# Substitutions in a minibinder against adenylate kinase

The target is adenylate kinase from Nitrososphaerota.

Target sequence: MIVVTGSPGTGKHSVSDVLSGMLGLPVLDINGIASGAGLAGPGGVDTDLLRGQVRGRDGIAVGHLAPYVVDDPEAAVILRRSPYELERVYGGRGYDRAKISENVAAEILGVVAYEALSRYGEAAVQVDSTGRTAQETAEAAGRCMDGAPGDEVDWLGMVHEAGDIGRFFA

Starting binder: MSFSKSLRKFFEELQDAVKKKLGSLSEEALKIKQDIVMEAAREIYQYLIENPDASEKEKIDYLKDLKDEYKEKIKKL

In silico complex, binder last:
């Protein structure tokens, strides 16, 4: 099992589609599996039950919940994207300012990324999708699966050094 | 240690503490973590705008005090 995770707007599904073609593996959309099995409710998804739906399958598990349901991946690809680029992506999706601010700040603080980093350790690699196509990002991920180092990502440090804390956290 | 490095460490430790307290891997737990992390980030921003002349050491000491505050908040989850 390969995990592809990351914040909204990092290209998880597009990159997973390219990786699927590269590796000959099916895409397992974790949110889609949860919905199809009736596991999505008002309190969210019960990840123990969702793990049972995923156990024993092989493929590319994609979604922000994938780190909760895949125990021992061959690799975990954590997609990252610049907060400046994400602002534009979310604006283009018609998100209101509150939703843009909340999702950009979550990427800066690594809310989604840290779940995979803390759980998977050396099996996890970060791939920065900033300024890259889905094809380019998937090719970088493929190199990391073959032993290339992942990207170093420190949005909080970058934003602080740029004097932009107020832009994102006001 | 620089303020930038201290800030990253603060948020990593905050996230670990919330995850440990909640004990479950769920979408609800992720949302609670995100809300707490965002609250702390906004509080730190408010400190920075209220204290524009704070030294790097003063800012790092502030993070130590804030860490203790959030430890108490997390106990109430």

Every structure and binding outcome described here is a computational prediction, not a measurement.

## Helix 1, the loop and the start of helix 2

The binder's R8, in helix 1, forms a salt bridge with target D154. Is predicted binding impaired by R8K? No, it is about the same, and the starting design remains the incumbent. The lysine only grazes target V153, D154 and L156, which suggests that this salt bridge is dispensable.

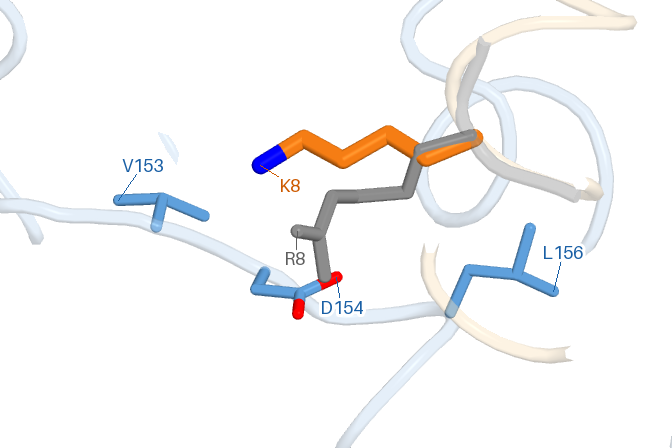
R8K beside target V153, D154 and L156, with the old side chain gray, the new one orange and target residues blue. Only one of the repeated predictions is pictured each time, with dashes for its possible hydrogen bonds; the text counts only contacts that most of the models share.

In the binder's loop, L25 rests against target Y68 and hydrogen-bonds through its backbone to T47. Is the L25I variant predicted to bind more tightly than the incumbent? No, about as tightly, so L25 stays. Isoleucine keeps both contacts, as suits a similarly sized hydrophobic residue on the same backbone.

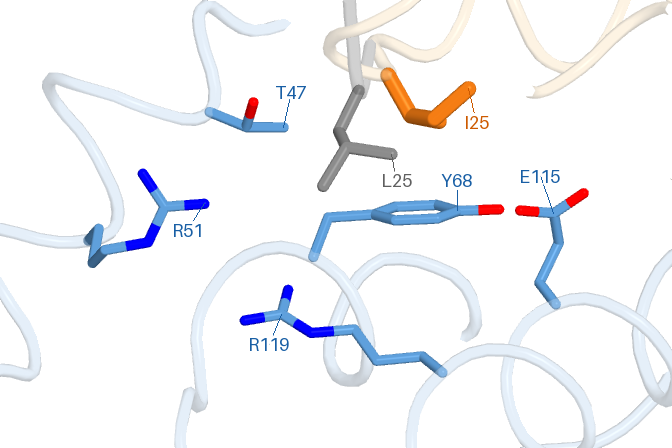
L25I with target T47, R51 and Y68.

Early in helix 2, the binder's L30 lies against target E115. How does predicted binding shift, if at all, with L30H? It shifts downward, and leucine is kept. The variant cannot be placed reliably on the target, so contacts offer no explanation. A rigid, polar ring may simply fit here less well.

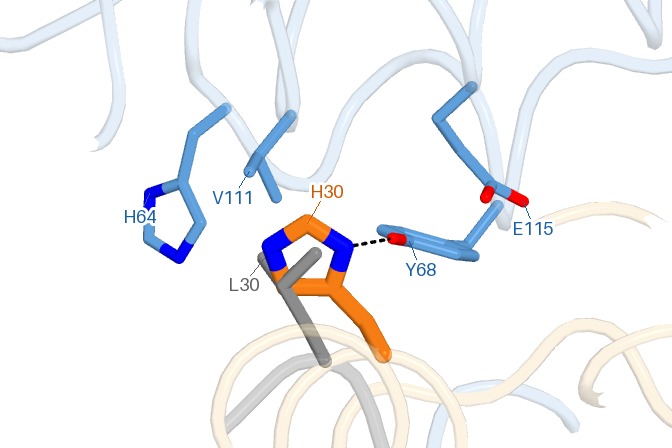
L30H with target H64, Y68, V111 and E115.

The binder's Q15, in helix 1, hydrogen-bonds to the backbone of target L109 and touches Y114, while R8 pairs with D154. After R8D + Q15I, is the binder expected to attach better? No, far less well, and the pair is dropped. Its position on the target is uncertain. Aspartate could repel D154, and isoleucine's side chain cannot hydrogen-bond, but their effects cannot be separated.

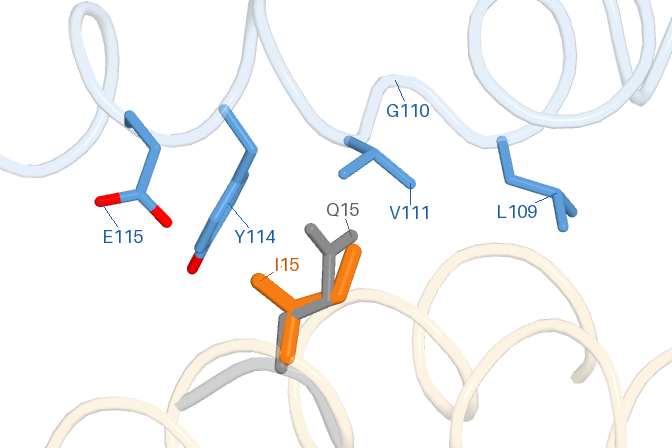
Q15I laid onto the earlier design's pose, with target L109, V111 and Y114.

## Late helix 2 and the patch around target E115

The binder's Y45, late in helix 2, covers target I165, G166, F169 and A170. Is Y45N likely to harm binding? No, a large benefit is predicted, and this variant becomes the incumbent. Asparagine keeps the F169 contact. Binder S4 now reaches target H160 and binder L30 reaches V111, though binder Q34 loses its hydrogen bond to E102. Removing a bulky ring may let the binder settle more comfortably.

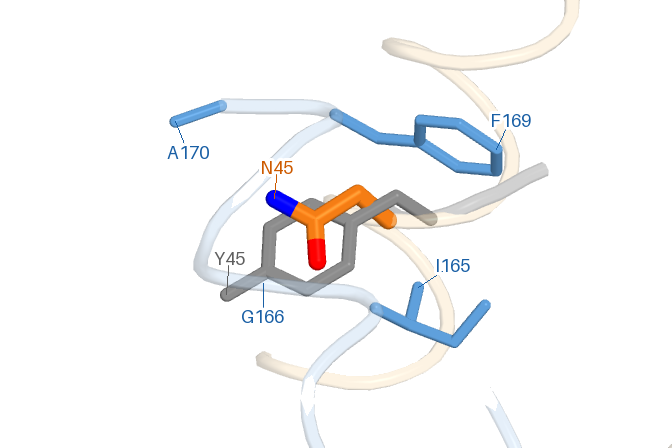
Y45N with target I165, G166, F169 and A170.

In helix 1, the binder's K19 forms a salt bridge with target E115 and a hydrogen bond with S118, while N45 touches F169. Is predicted binding impaired by K19W + N45I? Yes, severely, so neither is kept. No dependable binding arrangement emerges. Tryptophan removes a charge and isoleucine removes a polar amide, and either could be responsible.

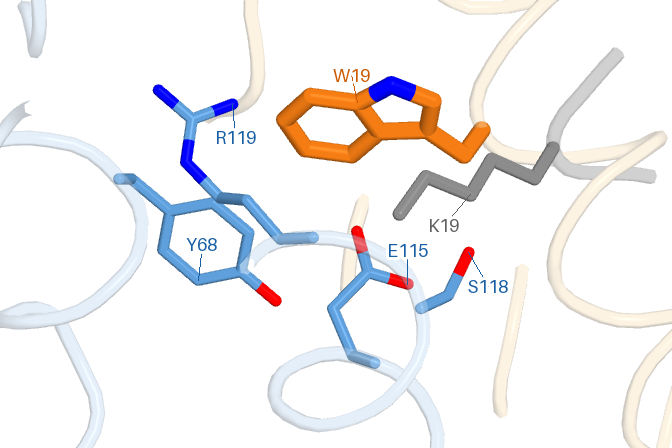
K19W with target Y68, E115, S118 and R119.

Like K19, the binder's K33 in helix 2 pairs with target E115. It also touches V111 and hydrogen-bonds to its backbone. Is the K19R + K33N variant predicted to bind more tightly? No, less tightly, and the incumbent stands. R19 keeps the salt bridge but loses the bond to S118, and N33 only brushes V111. Asparagine is probably too short to replace lysine, although this pair does not isolate it.

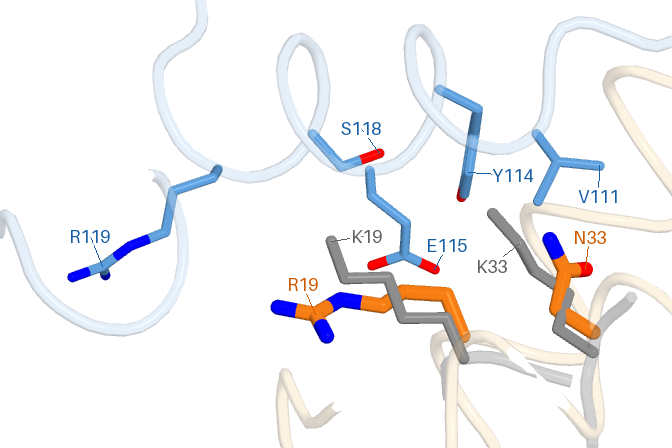
K19R + K33N with target V111, Y114, E115 and S118.

## The face toward target L109, L156 and F169

The binder's F11, in helix 1, sits against target L109 and L156. How does predicted binding shift with F11Y? It shifts sharply downward, so phenylalanine stays. Tyrosine retains L109 but loses L156, and binder Q15 loses its bond to the L109 backbone. New hydrogen bonds elsewhere do not compensate. The added hydroxyl probably suits this nonpolar patch poorly.

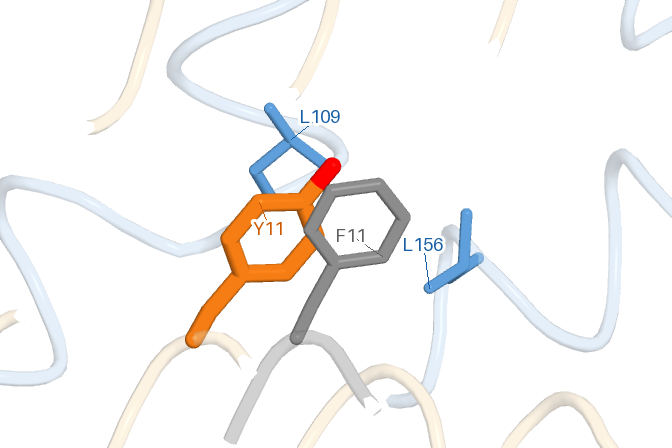
F11Y with target L109 and L156.

The binder's S26, in the loop, grazes target Y68, and its A41, in helix 2, touches F169. After S26F + A41Y, is the binder expected to attach better? No, much less well, and both are discarded. F26 just reaches target V45, while Y41 contacts L109, L156, I165 and F169. Binder E27 loses its hydrogen bond to the V45 backbone. The tyrosine may crowd a space that fits alanine, but F26 could also contribute.

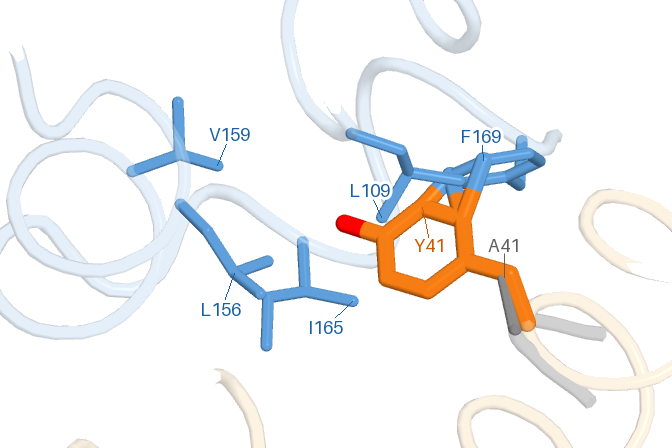
A41Y with target L109, L156, I165 and F169.

In the incumbent, F11 still meets target L109 and L156, and N45 meets F169. Is F11G + N45A likely to harm binding? Yes, the predicted harm is large, and the incumbent is unchanged. A45 still touches F169, but G11 makes no lasting contact. Glycine removes the hydrophobic ring and tends to weaken helices, making it the likelier cause, though neither substitution is tested alone.

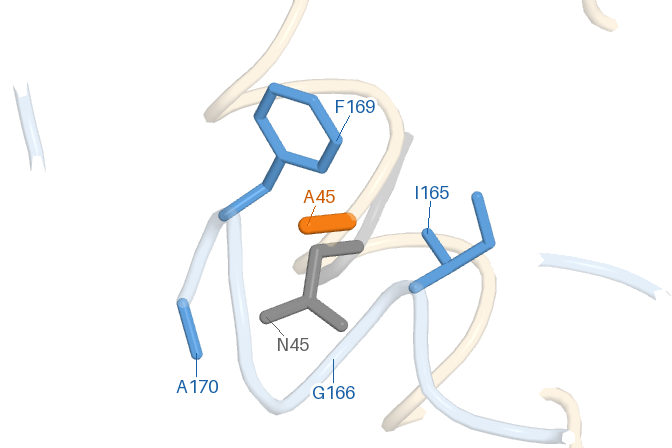
N45A with target I165, G166, F169 and A170.

## Along both helices and the loop

Early in helix 1, the binder's S4 touches target H160, while K33 engages V111 and E115. Is predicted binding impaired by S4K + K33R? Not at all: it is enhanced, and this variant becomes the incumbent. K4 lies against target G157 and forms a salt bridge with E161. R33 keeps the V111 backbone bond and the E115 salt bridge, and adds contact with Y114, to which binder D16 now hydrogen-bonds. Long, positive side chains plausibly suit both acidic sites, but the credit belongs to the pair.

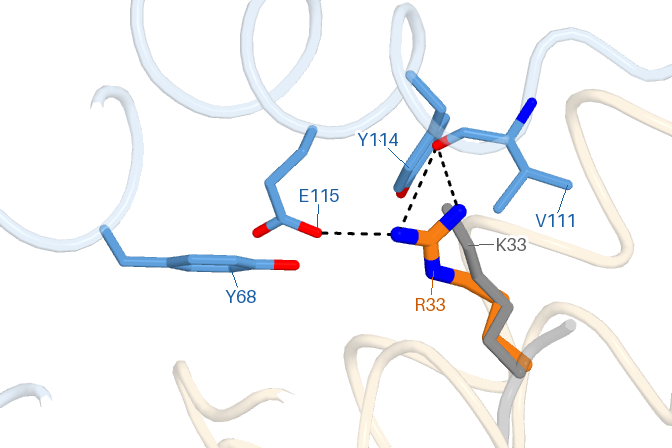
K33R with target Y68, V111, Y114 and E115.

The binder's L25 bonds through its backbone to target T47, and its Q34, in helix 2, touches V111 and again hydrogen-bonds to E102. Is the L25F + Q34K variant predicted to bind more tightly? No, about as tightly, so it is not adopted. F25 spreads over target P67, Y68, E115 and R119, and K34 forms a salt bridge with E102. However, the T47 bond and binder K19's salt bridge disappear, so gains and losses may cancel.

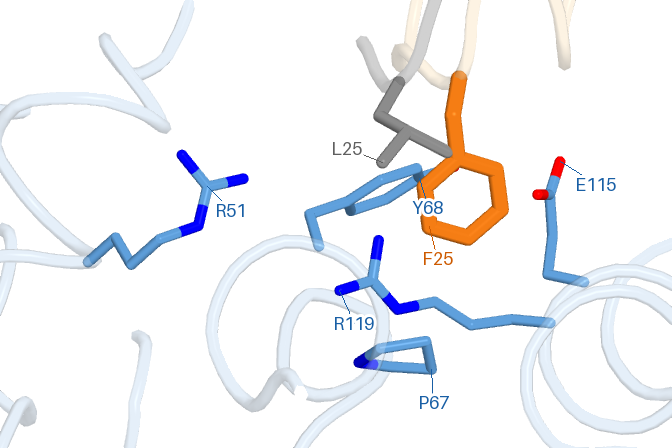
L25F with target P67, Y68, E115 and R119.

The binder's E12, in helix 1, has no consistent target contact in the incumbent. How does predicted binding shift with E12I? It stays about level, and E12 is retained. Isoleucine only skims target Y114, probably too lightly to matter.

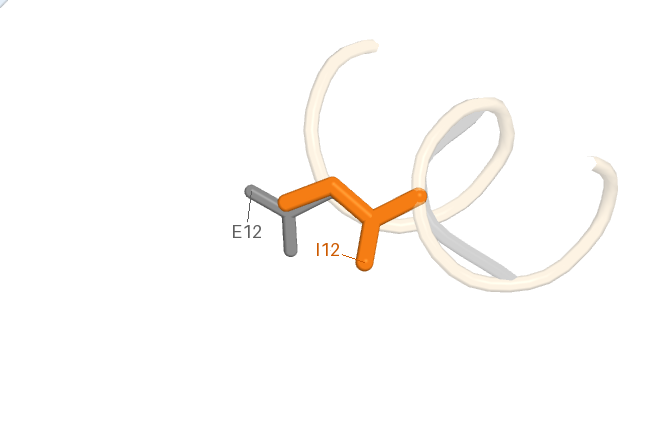
E12I, with no target residue close enough to be drawn.

The binder's F3, early in helix 1, rests against target H160, and its A41 now touches both L109 and F169. After F3Y + A41E, is the binder expected to attach better? No, far less well, and both are rejected. Y3 hardly reaches H160. E41 hydrogen-bonds to H160 but lies among target L109, L156, I165 and F169, and binder N45 loses its hold on F169. Bulk and charge in this hydrophobic space are plausible causes, though Y3 may share the blame.

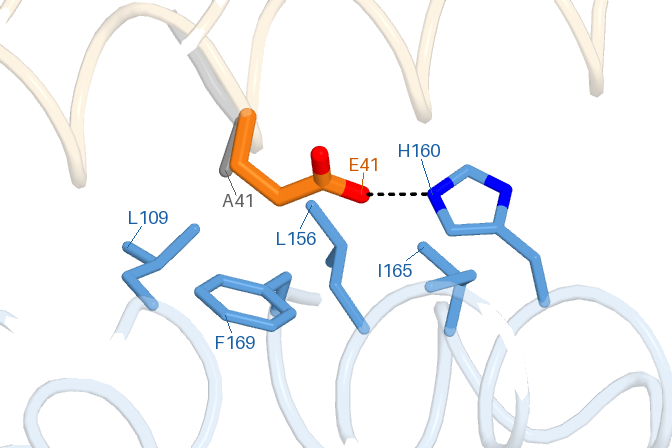
A41E with target L109, L156, H160, I165 and F169.

In helix 2, the binder's E27 touches target L65 and hydrogen-bonds to the V45 backbone, while its K31 forms a salt bridge with E102. Is E27D + K31T likely to harm binding? Yes, a large loss is predicted, and the incumbent stays. D27 keeps both contacts and adds target G44. T31 has no lasting contact, and binder Q34 also lets go of E102. Losing the hold on E102 is the likelier cause, although the pair leaves this open.

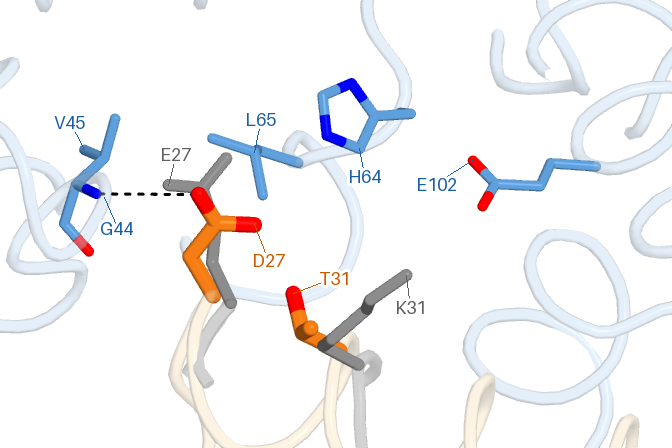
E27D + K31T with target G44, V45, L65 and E102.

## The interface as a whole

The best design carries S4K + K33R + Y45N. It is predicted to bind far better than the starting binder, with a confidently modelled interface.

Final binder: MSFKKSLRKFFEELQDAVKKKLGSLSEEALKIRQDIVMEAAREINQYLIENPDASEKEKIDYLKDLKDEYKEKIKKL

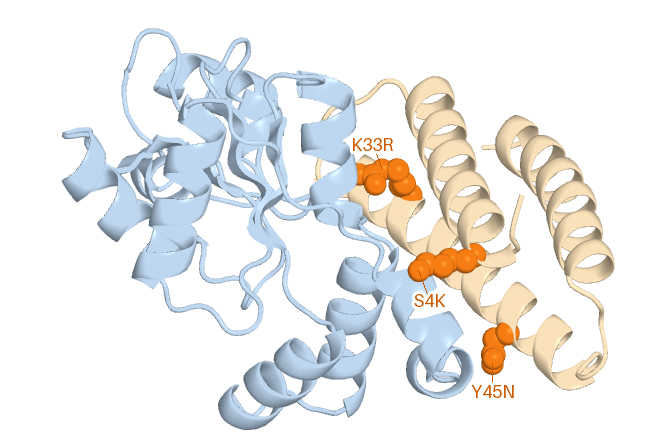
The final complex, with the target pale blue, the binder pale orange and side chains that differ from the start as orange spheres.

Against the target's hydrophobic patch of L109, L156 and F169, the predictions favor phenylalanine at binder position 11 and a small alanine at 41. At 45 they strongly favor asparagine over tyrosine, and in the final model it hydrogen-bonds to the backbone of target G166 and F169.

Around that patch, they favor long, positive side chains facing the target's glutamates: binder K4 at E161, K19 and R33 at E115, and K31 at E102. Binder Q15 and R33 also hydrogen-bond to the target's backbone. These preferences are less certain because they come from paired substitutions. Binder positions 8, 12 and 25 tolerate lysine, isoleucine and isoleucine respectively, without a predicted gain.

The predictions argue against tyrosine at binder position 11 and histidine at 30. More tentatively, they argue against glycine at 11, bulk or charge at 41, and removing the positive charge at 19, 31 or 33. They favor side chains that fit the local space and chemistry over those that merely touch more of the target.